Researcher: The target is the antitoxin Xre/MbcA/ParS-like toxin-binding domain-containing protein from Andreprevotia.

Target sequence: MAHHLKILRIAQELDEQLADQPELRAELMMLAENAPHELLPWLNVVEHAESVLGDLHSAVAWFRNPESTLNGATPASLLYQPDGVELAQTILTKMQQKKRF

Starting minibinder: SKKKKYMKKKVKSMLKTTKKIIKELEKDPENPEAREILKELKALKETQKEFLDKIDDKPEDKLSFIFRVISAVYADLVEEFREFLRRKR

In silico complex, binder last:
């Protein structure tokens, strides 16, 4: 239940560490204006991606690059889909399970 | 600027309420649920204080994102506190 602490941290890191790659932050700002109930769930997805992939730059790269389980679409494209959070979290969970080995 | 003044006023108001809720939860320090909400509220409190400390020195566009996140986290934690009170009776 300490996920808000992690969300606050990742939001600050998006502002500080990725100032030269503002695209994800800009999309999250648009989300906050148009669908505010989606902001925190998507920040939680970004934090999960950082945890699985090791750092924030890798998480942002994952969002921007083609994902094989999405038939070449990017994870960022899920921001515009109603079940996008659930699908993104499912992908990340499967990636996390593979790393056990 | 008018947007900075608005954000400052809103975060100051949220900080006052955040502090009051912290004091209330500290009355029940052995309750594991109260401890979890308290941990998150203390993180929010520090983020609110940092925002207020830096607001006069940062451009408005660098404040808007974190302001929206602070506001959303605040709303969630206030609702978690209300649910905590209902369960406690």
């Amino acid at each position: 239940m300490a996920h808000h602490l992690k969300i606050l941290r990742i939001a600050q890191e998006l502002d500080e560490q990725l100032a030269d790659q503002p695209e994800l932050r800009a999309e999250l700002m648009m989300l906050a204006e148009n669908a505010p109930h989606e902001l925190l769930p998507w920040l939680n997805v970004v934090e999960h991606a950082e945890s699985v992939l090791g750092d924030l730059h890798s998480a942002v790269a994952w969002f921007r690059n083609p994902e094989s389980t999405l038939n070449g679409a990017t994870p960022a494209s899920l921001l515009y889909q109603p079940d996008g959070v659930e699908l993104a979290q499912t992908i990340l969970t499967k990636m996390q399970q593979k790393k056990r080995f | 600027s008018k947007k900075k003044k608005y954000m400052k006023k809103k975060v100051k108001s949220m900080l006052k309420t955040t502090k009051k809720i912290i004091k209330e939860l500290e009355k029940d320090p052995e309750n594991p649920e109260a401890r979890e909400i308290l941990k998150e509220l203390k993180a929010l409190k520090e983020t609110q204080k940092e925002f207020l400390d830096k607001i006069d020195d940062k451009p408005e566009d660098k404040l808007s994102f974190i302001f929206r996140v602070i506001s959303a986290v605040y709303a969630d934690l206030v609702e978690e506190f209300r649910e905590f009170l209902r369960r406690k009776r």

Modeller: All the structures and binding effects we discuss are computed predictions, not measurements.

Researcher: The first round makes L44M+F65M in the binder. What happens?

Modeller: It ranks far worse than the starting design, which remains our template, the best design so far. Binder L44, in helix 2, only grazes target L8, but F65, in helix 3, nestles against target A11, L14, R25, L28 and M29. The variant has no reliable pose to inspect. Flexible methionine may fill that largely hydrophobic patch less well than an aromatic ring, though the two changes aren't separated.

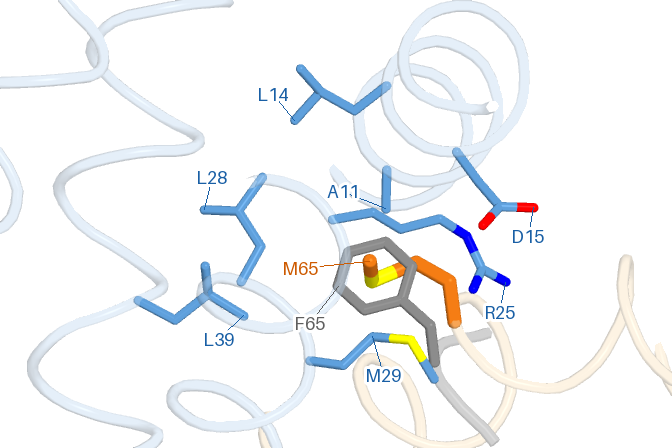
F65M among target A11, L14, R25, L28 and M29, with the old side chain gray, the new one orange and target residues blue. Only one of the repeated predictions is pictured each time, with dashes for its possible hydrogen bonds; the discussion ignores those that don't recur across predictions.

Researcher: How does K62H+V73W fare?

Modeller: Predicted affinity falls sharply. In binder helix 3, H62 makes fuller contact with target D15 than lysine does. However, where V73 fits against target H4, L8 and L40, tryptophan meets H4 and L5. Hydrogen bonds from binder E40 to the target H4 backbone and from binder E50 to target Q12 also disappear, suggesting that the bulky ring disturbs the fit.

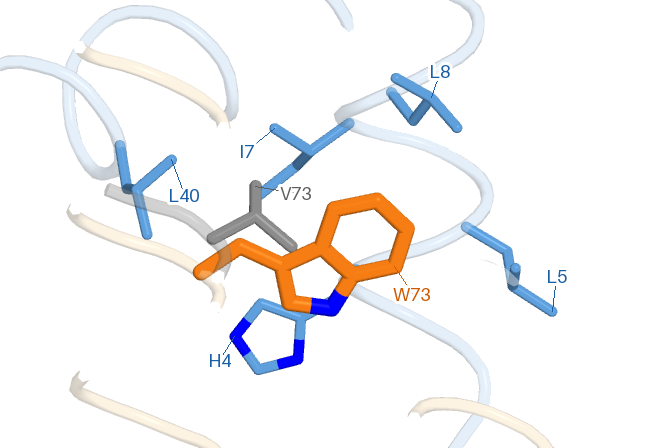
V73W with target H4, L5, I7, L8 and L40.

Researcher: What about E40H+F65H?

Modeller: That pair ranks far worse. Binder E40, in helix 2, lies against target A2 and H4 and hydrogen-bonds to both the backbone and side chain of H4. The variant cannot be placed with confidence. Losing that glutamate could hurt, as could putting polar histidine into the greasy site of binder F65.

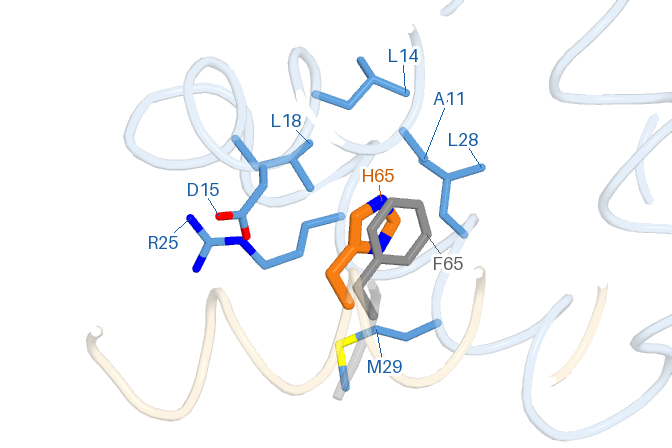
F65H with target A11, L14, R25, L28 and M29.

Researcher: And E40H+V73I?

Modeller: It ranks worse than the template. Binder H40 hydrogen-bonds to the backbone of target M1 and touches M1, A2, H4 and L5, but lacks glutamate's hydrogen bonds to H4. Binder I73 keeps valine's contacts and adds target I7, while binder E50 loses its bond to target Q12. The milder setback hints that F65H contributes to the previous round's larger one.

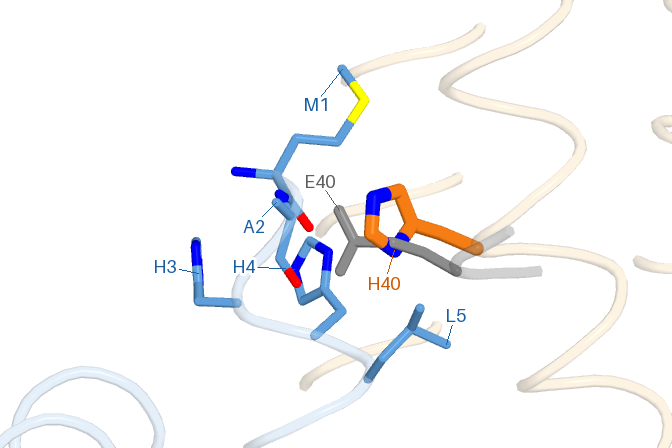
E40H beside target M1, A2, H3, H4 and L5.

Researcher: What does E40L+D76R do?

Modeller: It is predicted to destabilize the complex severely. Binder D76, in helix 3, rests against and hydrogen-bonds to target H4, so this pair removes both of that histidine's acidic partners. No dependable pose emerges, but leucine's side chain cannot hydrogen-bond and arginine reverses the charge, so both plausibly suit the site poorly.

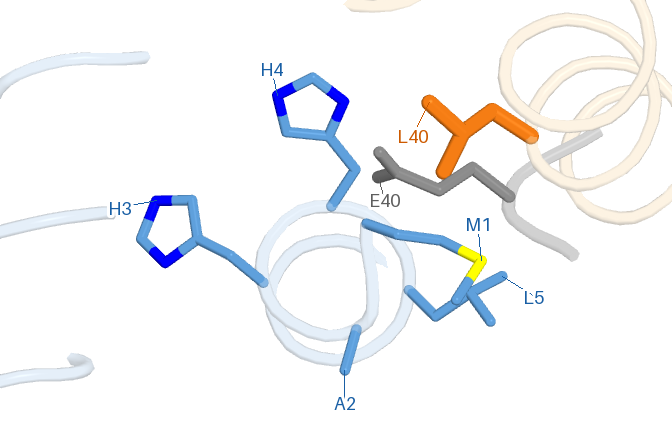
E40L beside target M1, A2, H3, H4 and L5.

Researcher: Where does D76L+E80L land?

Modeller: It ranks far worse. Binder L76 touches target L40 and gives up the hydrogen bond to target H4. Farther along helix 3, E80 brushes target M1 and H4, whereas L80 makes no lasting contact. I suspect the missing polar interaction with the histidine, though binder F65 and R68 also lose some packing.

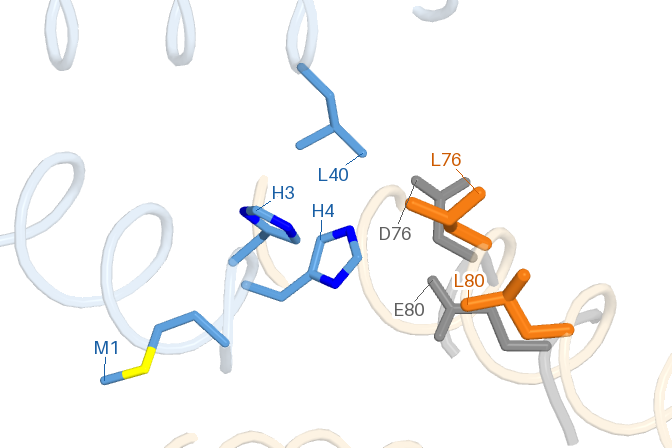
D76L+E80L with target M1, H3, H4 and L40.

Researcher: What comes of D57K+K62D?

Modeller: Predicted affinity rises, and this becomes the template. Binder position 57, in helix 2, has no persistent target contact with either side chain. Binder K62 skims target D15, while D62 lightly meets both D15 and R25. Elsewhere, binder S64, F65 and I66 gain contacts with target M29, D15 and Q12, respectively, and F65 leaves target R25. A negative charge near that arginine is a reasonable explanation, although D57K may contribute indirectly.

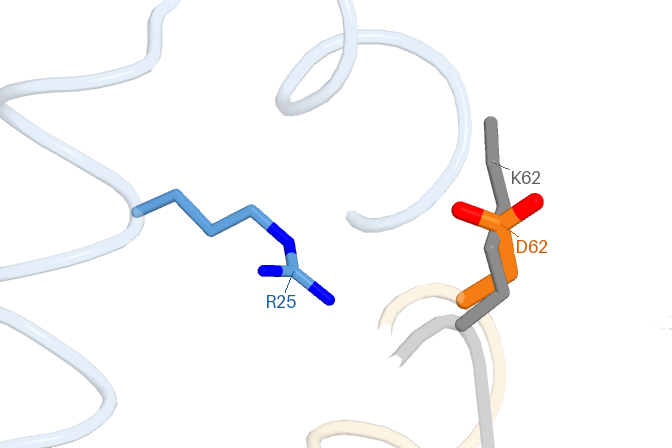
K62D with target R25.

Researcher: On that template, how does T47V+D76Y do?

Modeller: Predicted affinity falls steeply. At binder position 47, in helix 2, valine sits against target L8 just as threonine does. Binder Y76 still touches target H4 but makes no hydrogen bond, and neighboring L77 loses its contact with that histidine. Packing a large ring there seems a poor substitute for the carboxylate's bond.

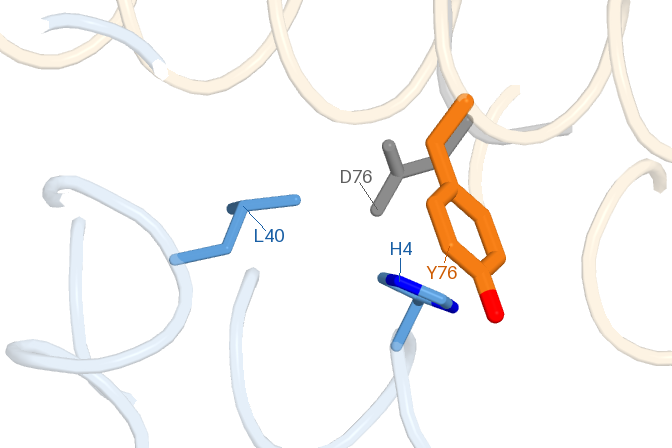
D76Y with target H4 and L40.

Researcher: What is the result for R68H+A72Q?

Modeller: The pair is predicted to stabilize the complex, and both changes join the template. In binder helix 3, H68 retains arginine's packing against target M29 and A32 but loses the salt bridge to E33. Binder Q72 keeps alanine's contact with target L40 and also reaches P36. Binder E40 gains target L5, while binder F65 loses target M29. Glutamine's longer reach may outweigh the lost salt bridge, since exposed ion pairs often contribute little, but neither change is tested alone.

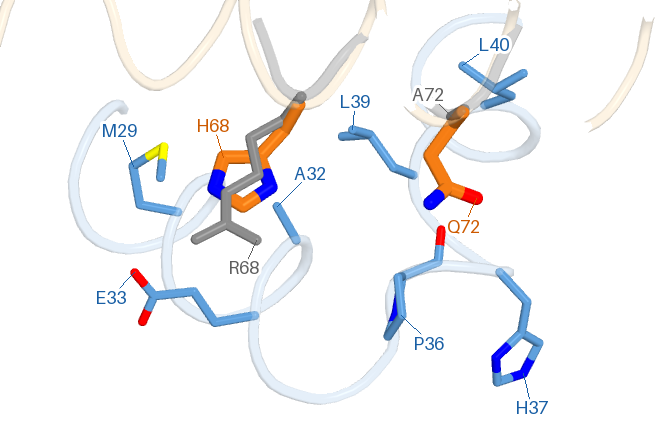
R68H+A72Q with target M29, A32, E33, P36 and L40.

Researcher: How about I37L+D61E?

Modeller: It ranks about the same, so the template stays. Binder I37, in helix 2, touches target M1, and leucine lets that contact go. Binder position 61, in helix 3, only grazes target R25 with either acid. These contacts appear peripheral.

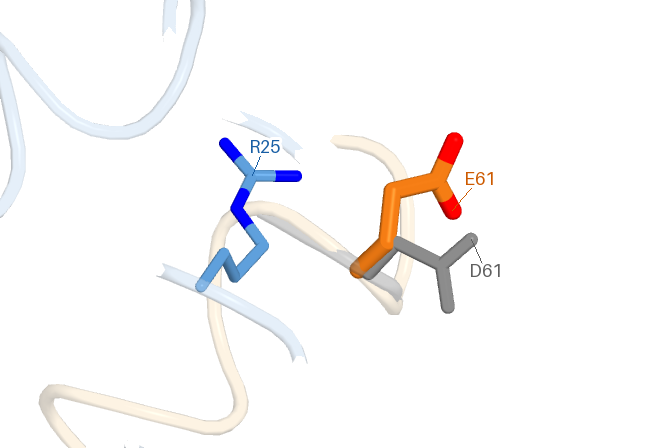
D61E with target R25.

Researcher: And D61E+D76E?

Modeller: Predicted affinity is essentially unchanged, and neither change is kept. Binder E61 again skims target R25. Binder E76 shifts its packing from target H4 to L40 but preserves the hydrogen bond to H4. Leucine and tyrosine both lack that bond, which supports the idea that it matters more than the exact packing.

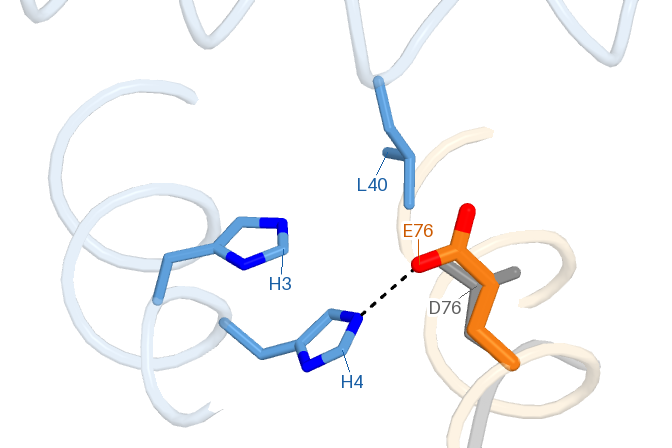
D76E with target H3, H4 and L40.

Researcher: What happens with D76E+E80D?

Modeller: It ranks level with the template, which stays in place. Binder E76 again bonds to target H4 and leans on target L40. Shortening binder E80 to aspartate drops a faint contact with target M1 and leaves one with H4. Retaining acids at both positions appears much better tolerated than installing leucines.

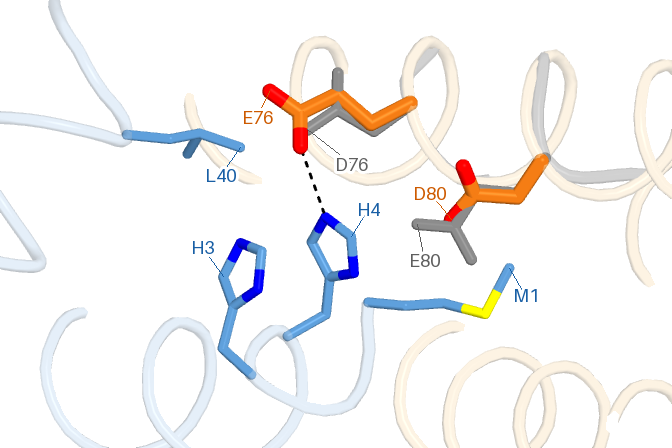
D76E+E80D with target M1, H3, H4 and L40.

Researcher: How does T47V+I66L compare?

Modeller: The predicted stability of the complex hardly moves, so the pair isn't adopted. Binder V47 still meets target L8, and L66, in helix 3, covers target A11, Q12 and D15 as isoleucine does. Since T47V is tolerated here, D76Y is the likelier cause of their earlier joint loss.

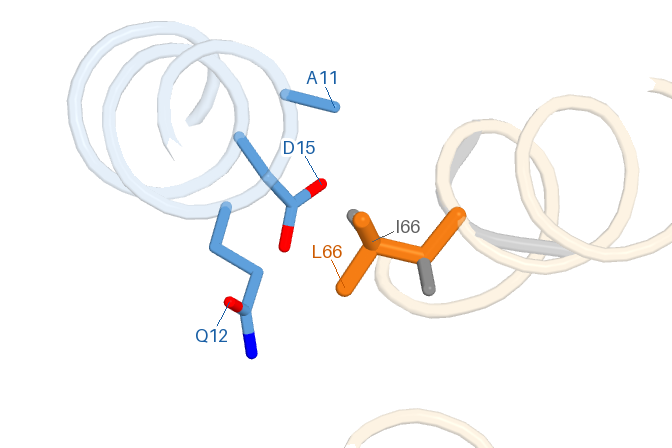
I66L with target A11, Q12 and D15.

Researcher: What does I37F+I66G give?

Modeller: It ranks about the same, leaving the template as it is. Binder F37 loses hold of target M1, and G66, with no side chain, retains just a glancing contact with target D15. Binder K39 also leaves target L5, and binder E50 loses its hydrogen bond to target Q12. The contacts don't explain why these losses cost so little, particularly as glycine tends to weaken helices.

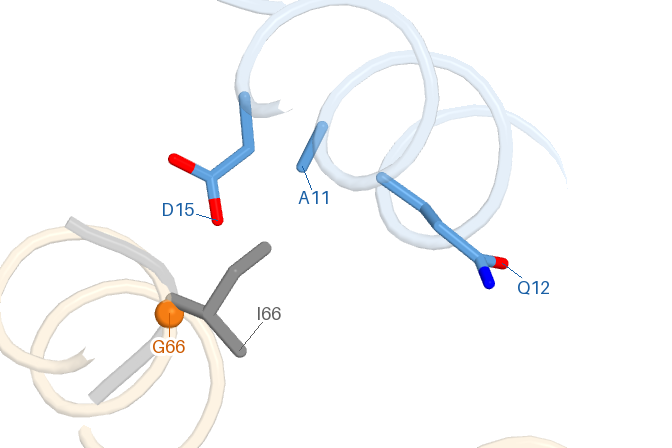
I66G with target A11, Q12 and D15.

Researcher: What about E40N+D61N?

Modeller: Predicted affinity holds steady, and the template is retained. Binder E40 here touches target M1, A2, H4 and L5, bonding to the H3 and H4 backbone and the H4 side chain. Asparagine packs less widely but bonds to the backbone of target H4 and L5. Binder N61 adds a backbone hydrogen bond to target R25. A neutral hydrogen-bonding group may therefore suffice at binder position 40, unless D61N is masking a loss.

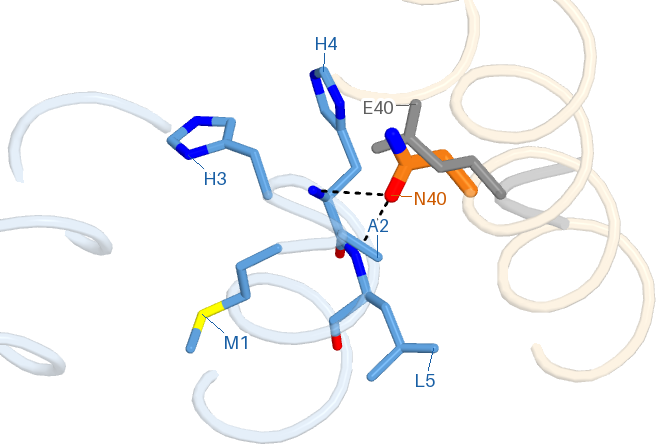
E40N beside target M1, A2, H3, H4 and L5.

Researcher: And D62N+I66V?

Modeller: That ranks worse. In the current template, binder D62 forms a salt bridge with target R25, whereas neutral asparagine merely brushes R25 and D15. Binder V66 keeps target D15 but loses A11 and Q12, and binder K39 and E40 lose target L5. Because even glycine is tolerated at position 66 in another pairing, the lost salt bridge is the more likely cause.

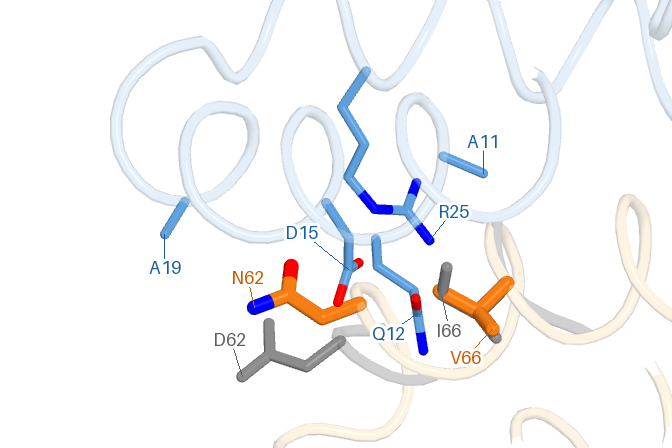
D62N+I66V with target A11, Q12, D15 and R25.

Researcher: Which design comes out best overall?

Modeller: The one carrying D57K+K62D+R68H+A72Q. It ranks better than the start, and its interface is predicted with confidence.

Final sequence: SKKKKYMKKKVKSMLKTTKKIIKELEKDPENPEAREILKELKALKETQKEFLDKIDKKPEDDLSFIFHVISQVYADLVEEFREFLRRKR

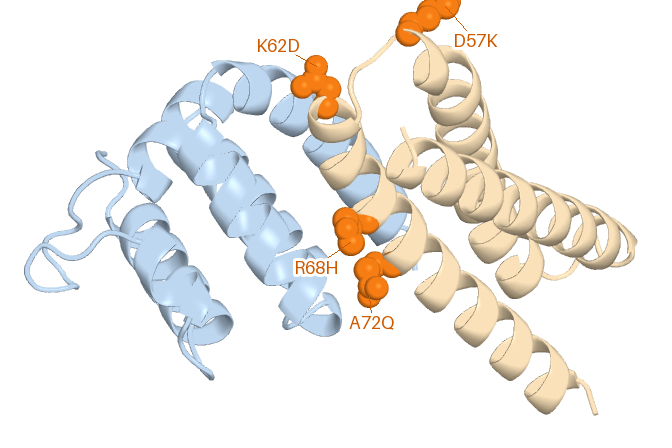
The whole final complex, with the target pale blue, the binder pale orange and side chains that differ from the start as orange spheres.

Researcher: What does this target want from a binder?

Modeller: The predictions favor a hydrophobic center with polar anchors on either side, although paired changes make each position's role an inference. Binder helix 3 supplies the center: an aromatic F65 against target A11, L14, L18, L28 and L43, a compact V69 against target A11 and L43, and V73 against target H4, L8 and L40.

On one side, they favor hydrogen bonds to target H4, with glutamate or perhaps asparagine at binder position 40 reaching its backbone, and aspartate or glutamate at binder position 76. On the other, they favor binder D62 opposite target R25. Binder H68 and Q72 are favored together, covering target M29, A32, P36 and L40. Binder positions 37, 47, 61 and 66 look more forgiving.

The predictions argue against replacing binder F65 with methionine or histidine, crowding position 73 with tryptophan, putting histidine or leucine at 40, neutralizing D62, or trading the acid at 76 for leucine, tyrosine or arginine.